# An antibody Fv against an E2F/DP family winged-helix domain

The binder covered a largely hydrophobic helix face, the loop after it, and a neighbouring patch around the target's C-terminal strand. The target was an E2F/DP family winged-helix DNA-binding domain-containing protein from Otomorpha, possibly a single domain of it.

Target sequence: THTHTTEPHFAWHYRCDVSLWKLTKRFMELFCMAPDGILDLKEATQKLGTHKRRVYDITNVLFGIDVIQKESANKIKWS

Starting Fv: VH: QVQLQQSGPGLVKPSQTLSLTCTVAGGSISNSNYHWSWIRQPAGKGLEWIGRILIFGFAAYNPSLKSRVTISVDTSKNQFSLRLSSVTAEDTAVYYCARLLHVRGSGYDAIDVWGKGTTVTVSS VL: AIRMTQSPSSLSASVGDRVTITCQASQDIKKHVNWYQQKPGKAPKLLIYVASNLHTGVPSRFSGSGFGTDFTFTISSLQPEDIATYYCQQSFIMLFTFGQGTKLEIK

The two are predicted to dock like this:
Amino acid sequence: THTHTTEPHFAWHYRCDVSLWKLTKRFMELFCMAPDGILDLKEATQKLGTHKRRVYDITNVLFGIDVIQKESANKIKWS
Amino acid sequence: QVQLQQSGPGLVKPSQTLSLTCTVAGGSISNSNYHWSWIRQPAGKGLEWIGRILIFGFAAYNPSLKSRVTISVDTSKNQFSLRLSSVTAEDTAVYYCARLLHVRGSGYDAIDVWGKGTTVTVSS
Amino acid sequence: AIRMTQSPSSLSASVGDRVTITCQASQDIKKHVNWYQQKPGKAPKLLIYVASNLHTGVPSRFSGSGFGTDFTFTISSLQPEDIATYYCQQSFIMLFTFGQGTKLEIK
């Protein structure tokens, strides 16, 4: 049985560019260092040097697959 | 009773890639209550955490090793693996695979099952 | 990175003694500390998680306490089988770190 962990749906409909993959990887790295597993999305947006819409695209996918939870305004927690 | 069965060579030449595999027996590697990790220990020294599996094939790594390490999962074989590239004598150690109990919603993780360890010697 | 500093590095005590090992975190980690025992030639095993909770099957002579940066691991009455190296480890962030270990010997 093959694993299905390497093919995110959003990458398949658009040009799957290295910058989107790198942004997602960098986002996950911020989460790994997040105190108590809680990440501030405003801080993440600043550290990634990107628009908040791209951060929302990442978090919407993660919310949709139930790996993060809303902690409070602008803060998410790893499930 | 979950057991972690380690395999891989005990002798590796400098500049080569160290490759170890851990098979999960008595449980599923896909169980969401658990995460999977590698730790190492040079002879007579302390424990050094290497990394852990996250989700979608993403892993978290010790920053000091990040450029040389890859941890991966093969769910069809119920296995996870460690690759450490460009090894030197400083990489000689006992390597442990481990299970992390993940307390959902709390953020509290602990290593509750350890493999028996694989002694890896890097020698020219 | 969060540093974990254990004290002492080594310790010699008699059977029946109360043994105390401390661990200091370089930042506030709340209760996110675990303690492991490693007997000579063996893999480590979990003793205490979340600062003070005994793992299943761990004898009641073992205990832990602390919050913030200062954590204590105690053996209330040392037994011969407790010869081991003890490690603290932080789980406050996903990037774990261990203390350097405390080697415990019997006099």
């Amino acid at each position: 049985t093959h694993t299905h962990t390497t093919e995110p749906h959003f990458a398949w409909h658009y040009r799957c560019d290295v910058s989107l993959w790198k942004l997602t990887k960098r986002f996950m790295e911020l989460f790994c260092m997040a105190p108590d597993g809680i990440l501030d999305l405003k801080e993440a947006t600043q550290k990634l040097g990107t628009h908040k819409r791209r951060v929302y695209d990442i978090t919407n996918v993660l919310f949709g697959i139930d790996v993060i939870q809303k902690e409070s305004a602008n803060k998410i927690k790893w499930s | 009773q979950v057991q972690l069965q380690q395999s891989g060579p005990g002798l590796v030449k400098p500049s080569q890639t160290l490759s170890l595999t851990c098979t999960v027996a008595g449980g599923s590697i896909s169980n969401s209550n658990y995460h999977w990790s590698w730790i190492r220990q040079p002879a007579g020294k302390g424990l050094e955490w290497i990394g852990r599996i996250l989700i979608f094939g993403f892993a978290a790594y010790n920053p000091s090793l990040k450029s040389r390490v890859t941890i991966s999962v093969d769910t069809s074989k119920n296995q996870f693996s460690l690759r450490l590239s460009s090894v030197t004598a400083e990489d000689t150690a006992v390597y442990y695979c481990a299970r992390l109990l993940h307390v959902r919603g709390s953020g509290y993780d602990a290593i509750d099952v350890w493999g028996k360890g694989t002694t890896v010697t890097v020698s020219s | 990175a969060i540093r974990m500093t254990q004290s002492p590095s080594s310790l010699s005590a008699s059977v029946g003694d109360r043994v105390t090992i401390t661990c200091q975190a370089s930042q506030d980690i709340k209760k996110h500390v675990n303690w492991y025992q490693q007997k000579p030639g063996k893999a480590p095993k979990l003793l205490i998680y979340v600062a003070s909770n005994l793992h299943t099957g761990v004898p009641s002579r073992f205990s832990g306490s602390g919050f913030g940066t200062d954590f204590t691991f105690t053996i209330s009455s040392l037994q011969p089988e407790d010869i081991a190296t003890y490690y603290c480890q932080q789980s406050f962030i996903m990037l774990f770190t261990f203390g350097q270990g405390t080697k415990l010997e019997i006099k």

All structures and outcomes here came from structure prediction, and binding was never measured. A script chose each round's substitutions and applied them to the best design so far. Numbering is sequential along each chain and follows no antibody scheme. Binder residues are marked heavy or light, and all others belong to the target.

## The hydrophobic patch and its rim

Round 1 made heavy Phe56Leu and light Met94Lys. In CDR-H2, the phenylalanine had rested on target Ile65. In CDR-L3, the methionine had touched target Cys32 and Trp78, with a backbone hydrogen bond to Cys32. The result was a large predicted gain, and both substitutions were carried forward. The new residues kept those contacts. Heavy Leu54 now reached Cys32 and Trp78, while heavy Ile55 left Trp78 and light Leu95 left Cys32. The loops may have settled better on the patch, though neither substitution could be credited alone.

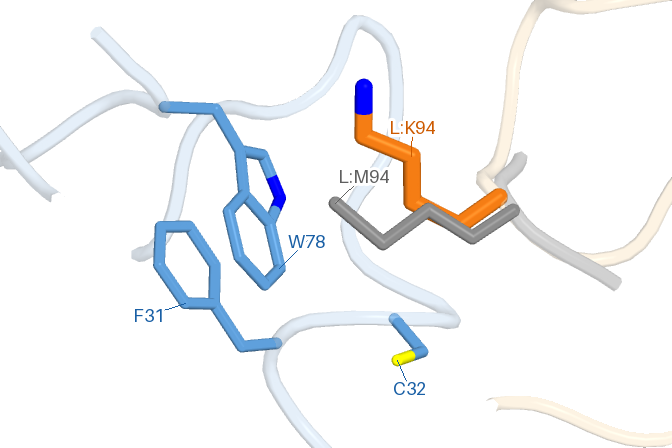
Light Met94Lys beside target Cys32 and Trp78, with the old side chain gray, the new one orange and target residues blue. The close-ups each come from a single predicted structure, whose polar contacts are dashed; the text counts only contacts that most of the models share.

Round 2 tried light His32Arg/Lys94Phe. The CDR-L1 histidine had hydrogen-bonded to target Asp36, and the lysine had lain against Cys32 and Trp78. A predicted loss followed. Arginine formed a salt bridge with Asp36 and phenylalanine kept the lysine's contacts, but the surrounding packing partly reverted and heavy Gly105 lost its bond to target Lys77. Those shifts may have outweighed the new charge pair.

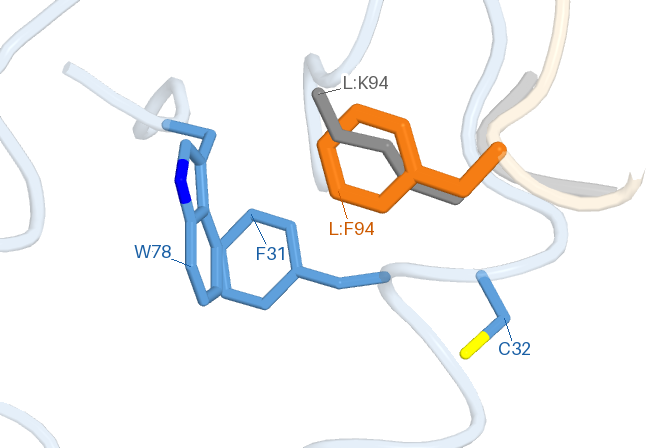
Light Lys94Phe beside target Cys32 and Trp78.

Round 3 paired heavy Arg104His with light Ile93Lys. The CDR-H3 arginine had formed a salt bridge with target Asp66 and touched Ser79, and the isoleucine had covered Met33. This brought a large predicted loss, and the Fv could not be placed reliably. Removing a charge pair and putting a charge against methionine could both have contributed.

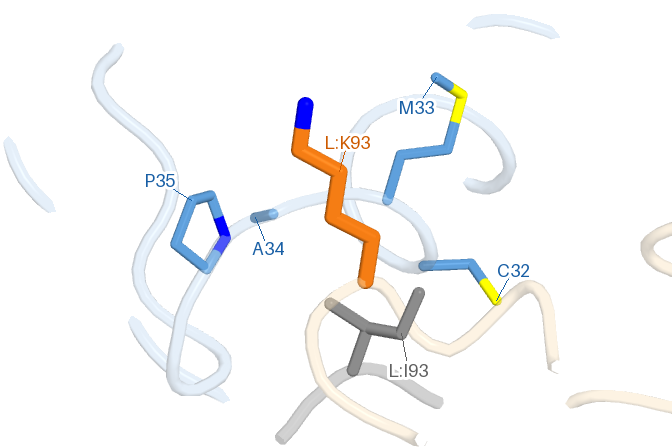
Light Ile93Lys near target Met33 and Pro35.

Round 4 introduced light Phe92Tyr/Ile93Gln. The phenylalanine had lain on target Pro35 and Asp36, bonding backbone to backbone with Asp36, while the isoleucine had touched Met33. The pair gave a predicted loss. Tyrosine kept the packing without the hydrogen bond, and glutamine stayed on Met33 and bonded to its backbone. The glutamine may have pulled the loop out of register.

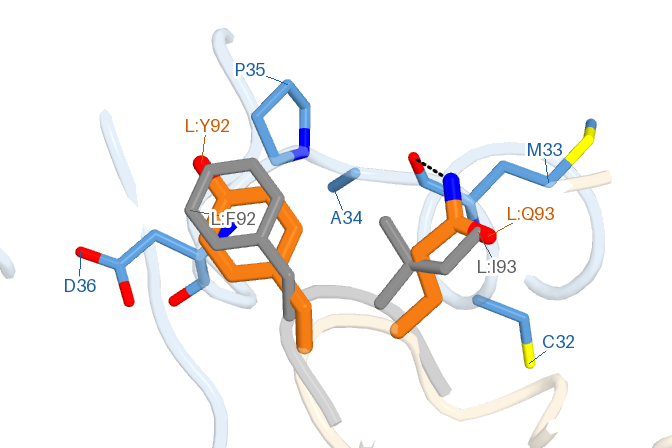
Light Phe92Tyr/Ile93Gln along target Met33, Pro35 and Asp36.

## The helices, the Asp36 loop and the C-terminal strand

In round 5, heavy Leu56Ile/Gly105Arg changed a leucine on target Ile65 and a glycine whose backbone bonded to Lys77. The prediction was essentially unchanged, and neither substitution was kept. Both contacts survived. Heavy His102 gained contact with Trp78 and heavy Arg104 a hydrogen bond to Ser79, perhaps offsetting the withdrawal of heavy Leu54 from Cys32 and heavy Ile55 from Val67.

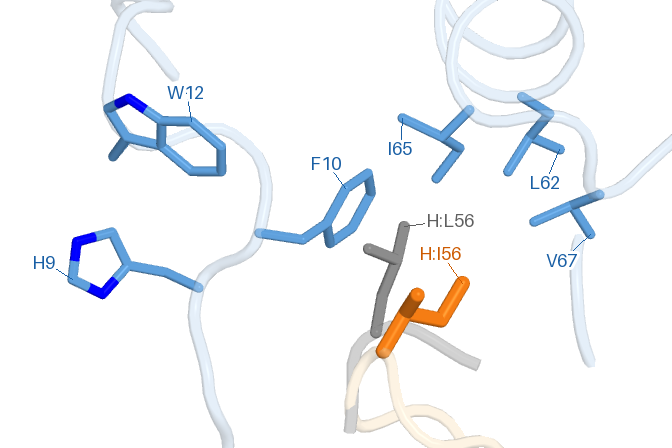
Heavy Leu56Ile near target Ile65 and Val67.

Round 6 combined heavy Leu56Ser, at target Ile65, with light Phe92Glu, at Pro35 and Asp36. The predicted loss was large, with no dependable binding arrangement. Serine probably covered Ile65 poorly, and glutamate may have been repelled by Asp36.

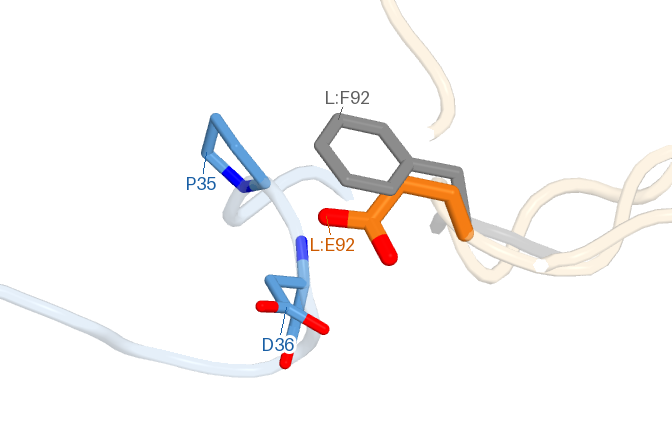
Light Phe92Glu overlaid on the earlier pose, beside target Pro35 and Asp36.

Round 7 made heavy Phe58Leu and light His32Leu/Phe92Leu/Ile93Pro. The heavy-chain ring had spanned target Trp21, Thr24, Lys25 and Met28, and the light-chain residues had together held Met33, Pro35 and Asp36. A large predicted loss resulted. Heavy Leu58 missed Thr24, light Leu32 made no lasting contact, and light Leu92 lost Pro35 and the backbone bond. Light Pro93 touched Cys32 and Met33, but heavy Ala60 left Cys32 and heavy Gly105 lost its Lys77 bond. The interface seemed to have thinned in several places at once.

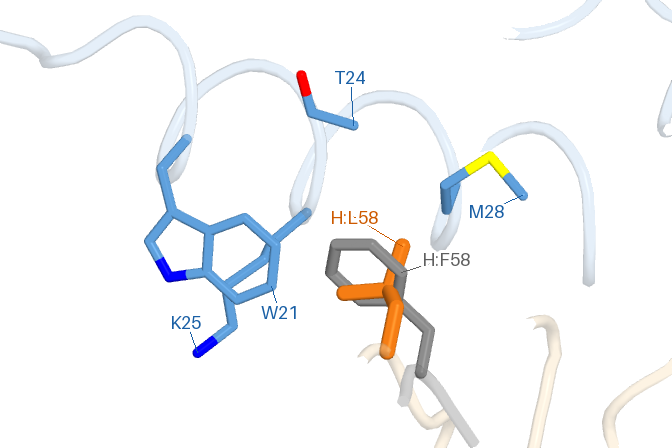
Heavy Phe58Leu against target Trp21, Thr24, Lys25 and Met28.

Round 8 tested heavy Gly105Ser, at the backbone bond to target Lys77, with light Leu95Met, on Met33. It came out as a predicted loss. Both contacts persisted and methionine added a backbone bond to Cys32, so the contacts did not explain the result.

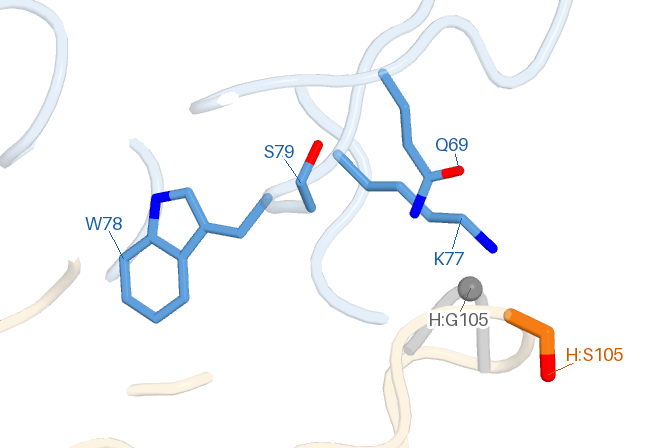
Heavy Gly105Ser near target Lys77, Trp78 and Ser79.

Heavy Leu54Lys/His102Tyr came in round 9. The leucine had touched target Cys32 and Trp78, and the histidine had bonded to the Ser79 backbone. The variant showed a large predicted loss, and its position on the target was uncertain. Lysine likely suited the hydrophobic patch poorly, and tyrosine may have been too long to preserve the bond.

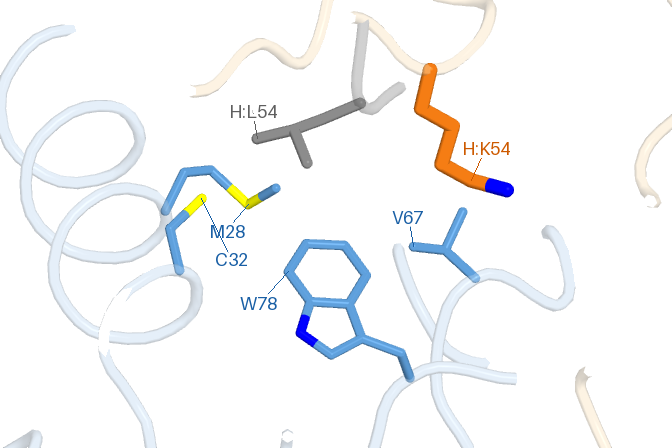
Heavy Leu54Lys overlaid on the earlier pose, near target Cys32 and Trp78.

## The CDR-L3 contacts and supporting heavy-chain loops

Round 10 joined heavy Leu56Ile, on target Ile65, to light Phe92Thr/Ile93Leu/Leu95Gln, whose original residues had covered Met33, Pro35 and Asp36. This produced a large predicted loss and no convincing complex. Since heavy Leu56Ile had been tolerated in round 5, the CDR-L3 substitutions were the likelier cause.

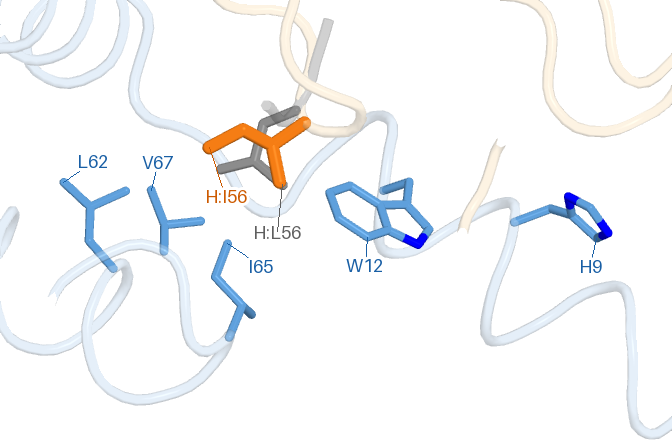
Heavy Leu56Ile near target Leu62, Ile65 and Val67.

Round 11 made heavy Ser32Arg/Leu100Asp/Ala110Gly, at positions lacking stable target contacts, and light Lys94Met, on Cys32 and Trp78. There was a large predicted loss, with no reliable placement. The starting design had docked with that methionine, so the heavy-chain changes were suspect. The aspartate or glycine may have unsettled CDR-H3.

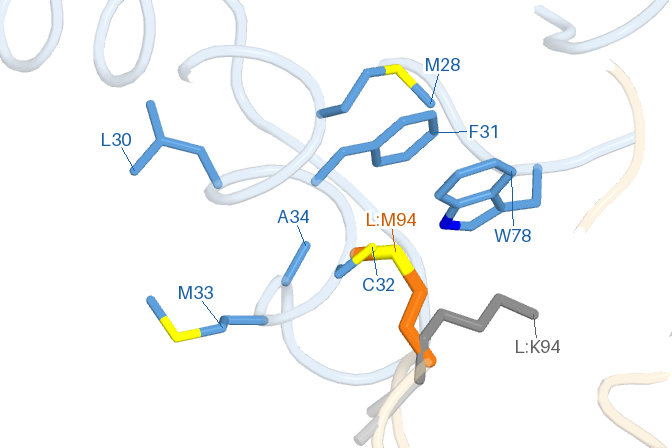
Light Lys94Met overlaid on the earlier pose, near target Cys32 and Trp78.

In round 12, heavy Gly105Phe replaced the glycine bonded to target Lys77, and light Phe92Arg replaced the ring on Pro35 and Asp36. The predicted loss was large, and the binding mode was unresolved. A positive charge near Asp36 may have been a poor exchange for aromatic packing, or the new phenylalanine may have crowded CDR-H3.

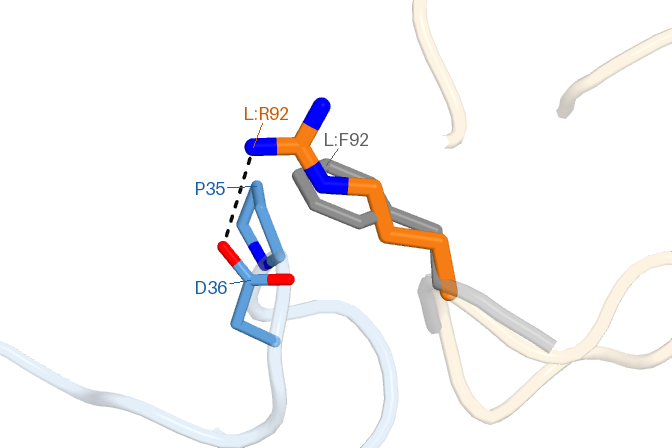
Light Phe92Arg beside target Pro35 and Asp36.

Round 13 combined heavy Ile55Gln/Gly105Pro with light Phe92Ile/Lys94Arg. The isoleucine had touched target Met28 and Val67, the glycine Lys77, the phenylalanine Pro35 and Asp36, and the lysine Cys32 and Trp78. Together they caused a large predicted loss, leaving no trustworthy contacts. Reduced hydrophobic packing and a proline-constrained backbone were both plausible causes.

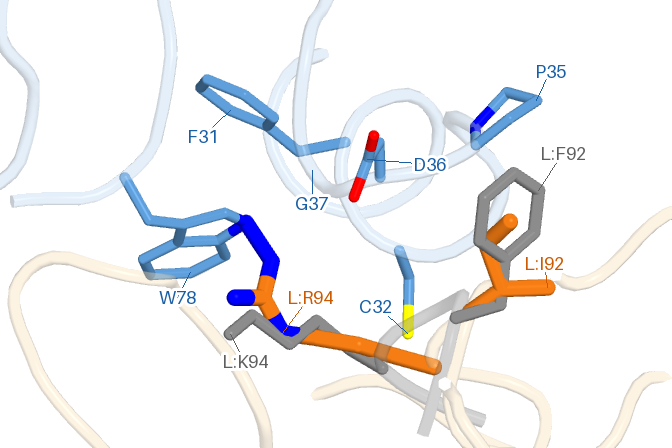
Light Phe92Ile/Lys94Arg near target Cys32, Pro35, Asp36 and Trp78.

## Around Asp36 and Asp66

Round 14 made heavy Ser32Arg/Gly107Ala/Ala110Trp, at positions lacking stable target contacts, and light Phe92Tyr, on Pro35 and Asp36. This was a predicted gain and became the best design so far. Heavy Arg32 reached from CDR-H1 to bond with the backbone of target Ile65 and Asp66, and heavy Ala107 touched Asp36. Light Tyr92 kept both the packing and the backbone bond, while heavy Trp110 made no lasting target contact. The wider footprint probably helped, though no substitution was isolated.

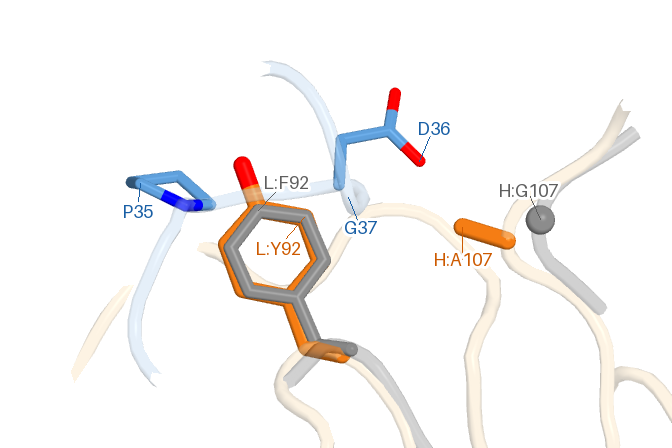
Light Phe92Tyr and heavy Gly107Ala around target Pro35 and Asp36.

Round 15 tried heavy Phe58Tyr/His102Leu and light Tyr92Lys/Lys94Phe. The phenylalanine had covered target Thr24, Lys25 and Met28, the histidine had bonded to Ser79, and the light-chain pair had held Cys32, Pro35, Asp36 and Trp78. A large predicted loss followed, without a credible docking. Leucine's inability to make the histidine's bond and removal of the ring from Pro35 may both have mattered.

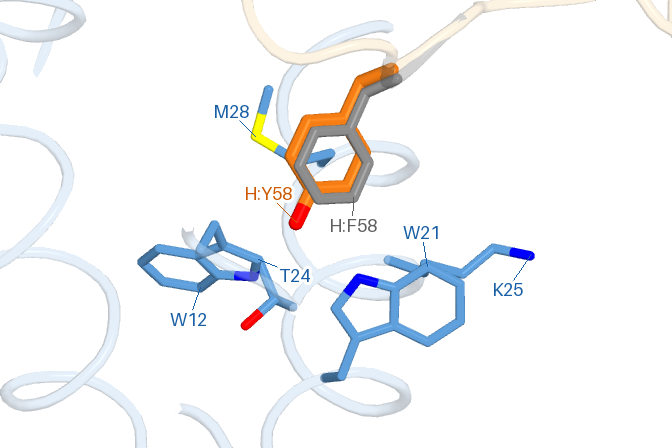
Heavy Phe58Tyr overlaid on the earlier pose, near target Thr24, Lys25 and Met28.

Round 16 introduced heavy Arg104Gln/Ser106Leu. The arginine had paired with target Asp66 and touched Ser79, while the serine had only grazed Trp78. The outcome was a predicted loss. Glutamine stayed on Ser79 and leucine still only brushed Trp78, making the missing salt bridge the likeliest explanation.

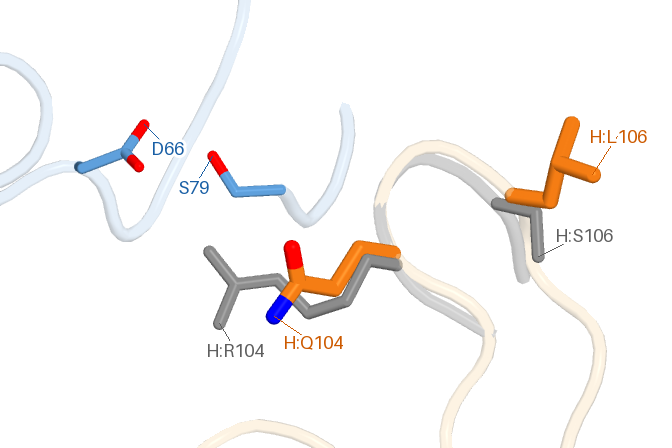
Heavy Arg104Gln/Ser106Leu near target Asp66 and Ser79.

Round 17 paired heavy Leu56Pro, on target Ile65, with light Lys30Ile, at a salt bridge to Asp36. It gave a large predicted loss. Proline lost steady contact with the target, and isoleucine touched Asp36 but could not pair with its charge. Either change could have been responsible.

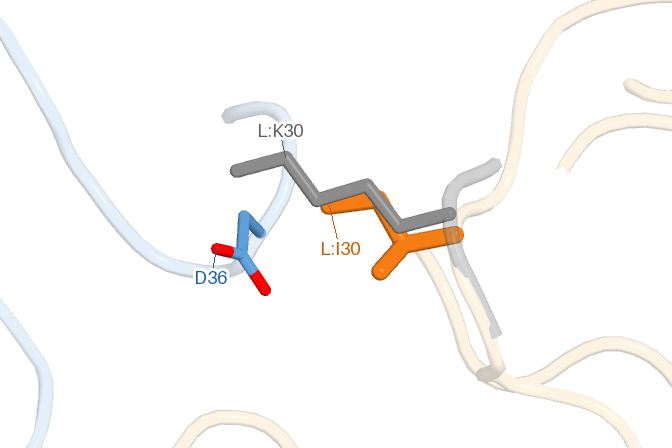
Light Lys30Ile beside target Asp36.

## The whole interface

The best design overall came from round 14 and carried heavy Ser32Arg/Phe56Leu/Gly107Ala/Ala110Trp and light Phe92Tyr/Met94Lys. It was a large predicted gain over the start, with an interface modelled at moderate confidence.

Final Fv: VH: QVQLQQSGPGLVKPSQTLSLTCTVAGGSISNRNYHWSWIRQPAGKGLEWIGRILILGFAAYNPSLKSRVTISVDTSKNQFSLRLSSVTAEDTAVYYCARLLHVRGSAYDWIDVWGKGTTVTVSS VL: AIRMTQSPSSLSASVGDRVTITCQASQDIKKHVNWYQQKPGKAPKLLIYVASNLHTGVPSRFSGSGFGTDFTFTISSLQPEDIATYYCQQSYIKLFTFGQGTKLEIK

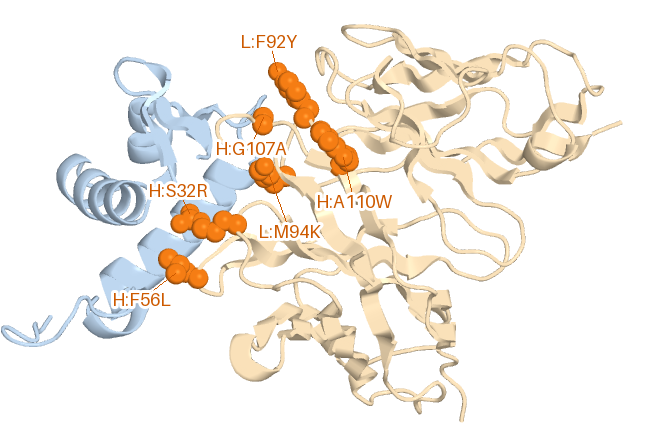
The final complex, with the target pale blue, the binder pale orange and side chains that differ from the start as orange spheres.

The predictions favored a hydrophobic centre, with heavy Leu54, Ile55 and Leu56 over target Met28, Cys32, Ile65 and Val67, heavy Phe58 on the helix at Thr24 to Met28, and light Ile93 and Leu95 on Met33. Light Lys94 lay against Cys32 and Trp78, and CDR-L3 made backbone bonds to Cys32 and Asp36. An aromatic ring was favored at light position 92: every variant without one showed a large predicted loss, although each also carried other substitutions.

At the rim, the predictions favored positive or hydrogen-bonding partners for the target's acids: light Lys30 and His32 at Asp36, heavy Arg104 at Asp66, and the never-varied heavy Lys66 at Glu29. Heavy Arg32 and His102 bonded to the target backbone, and nothing tried improved on glycine at heavy position 105. They disfavored combinations that put polar or charged residues in place of the hydrophobic contacts, removed salt bridges, or introduced proline into the contact loops.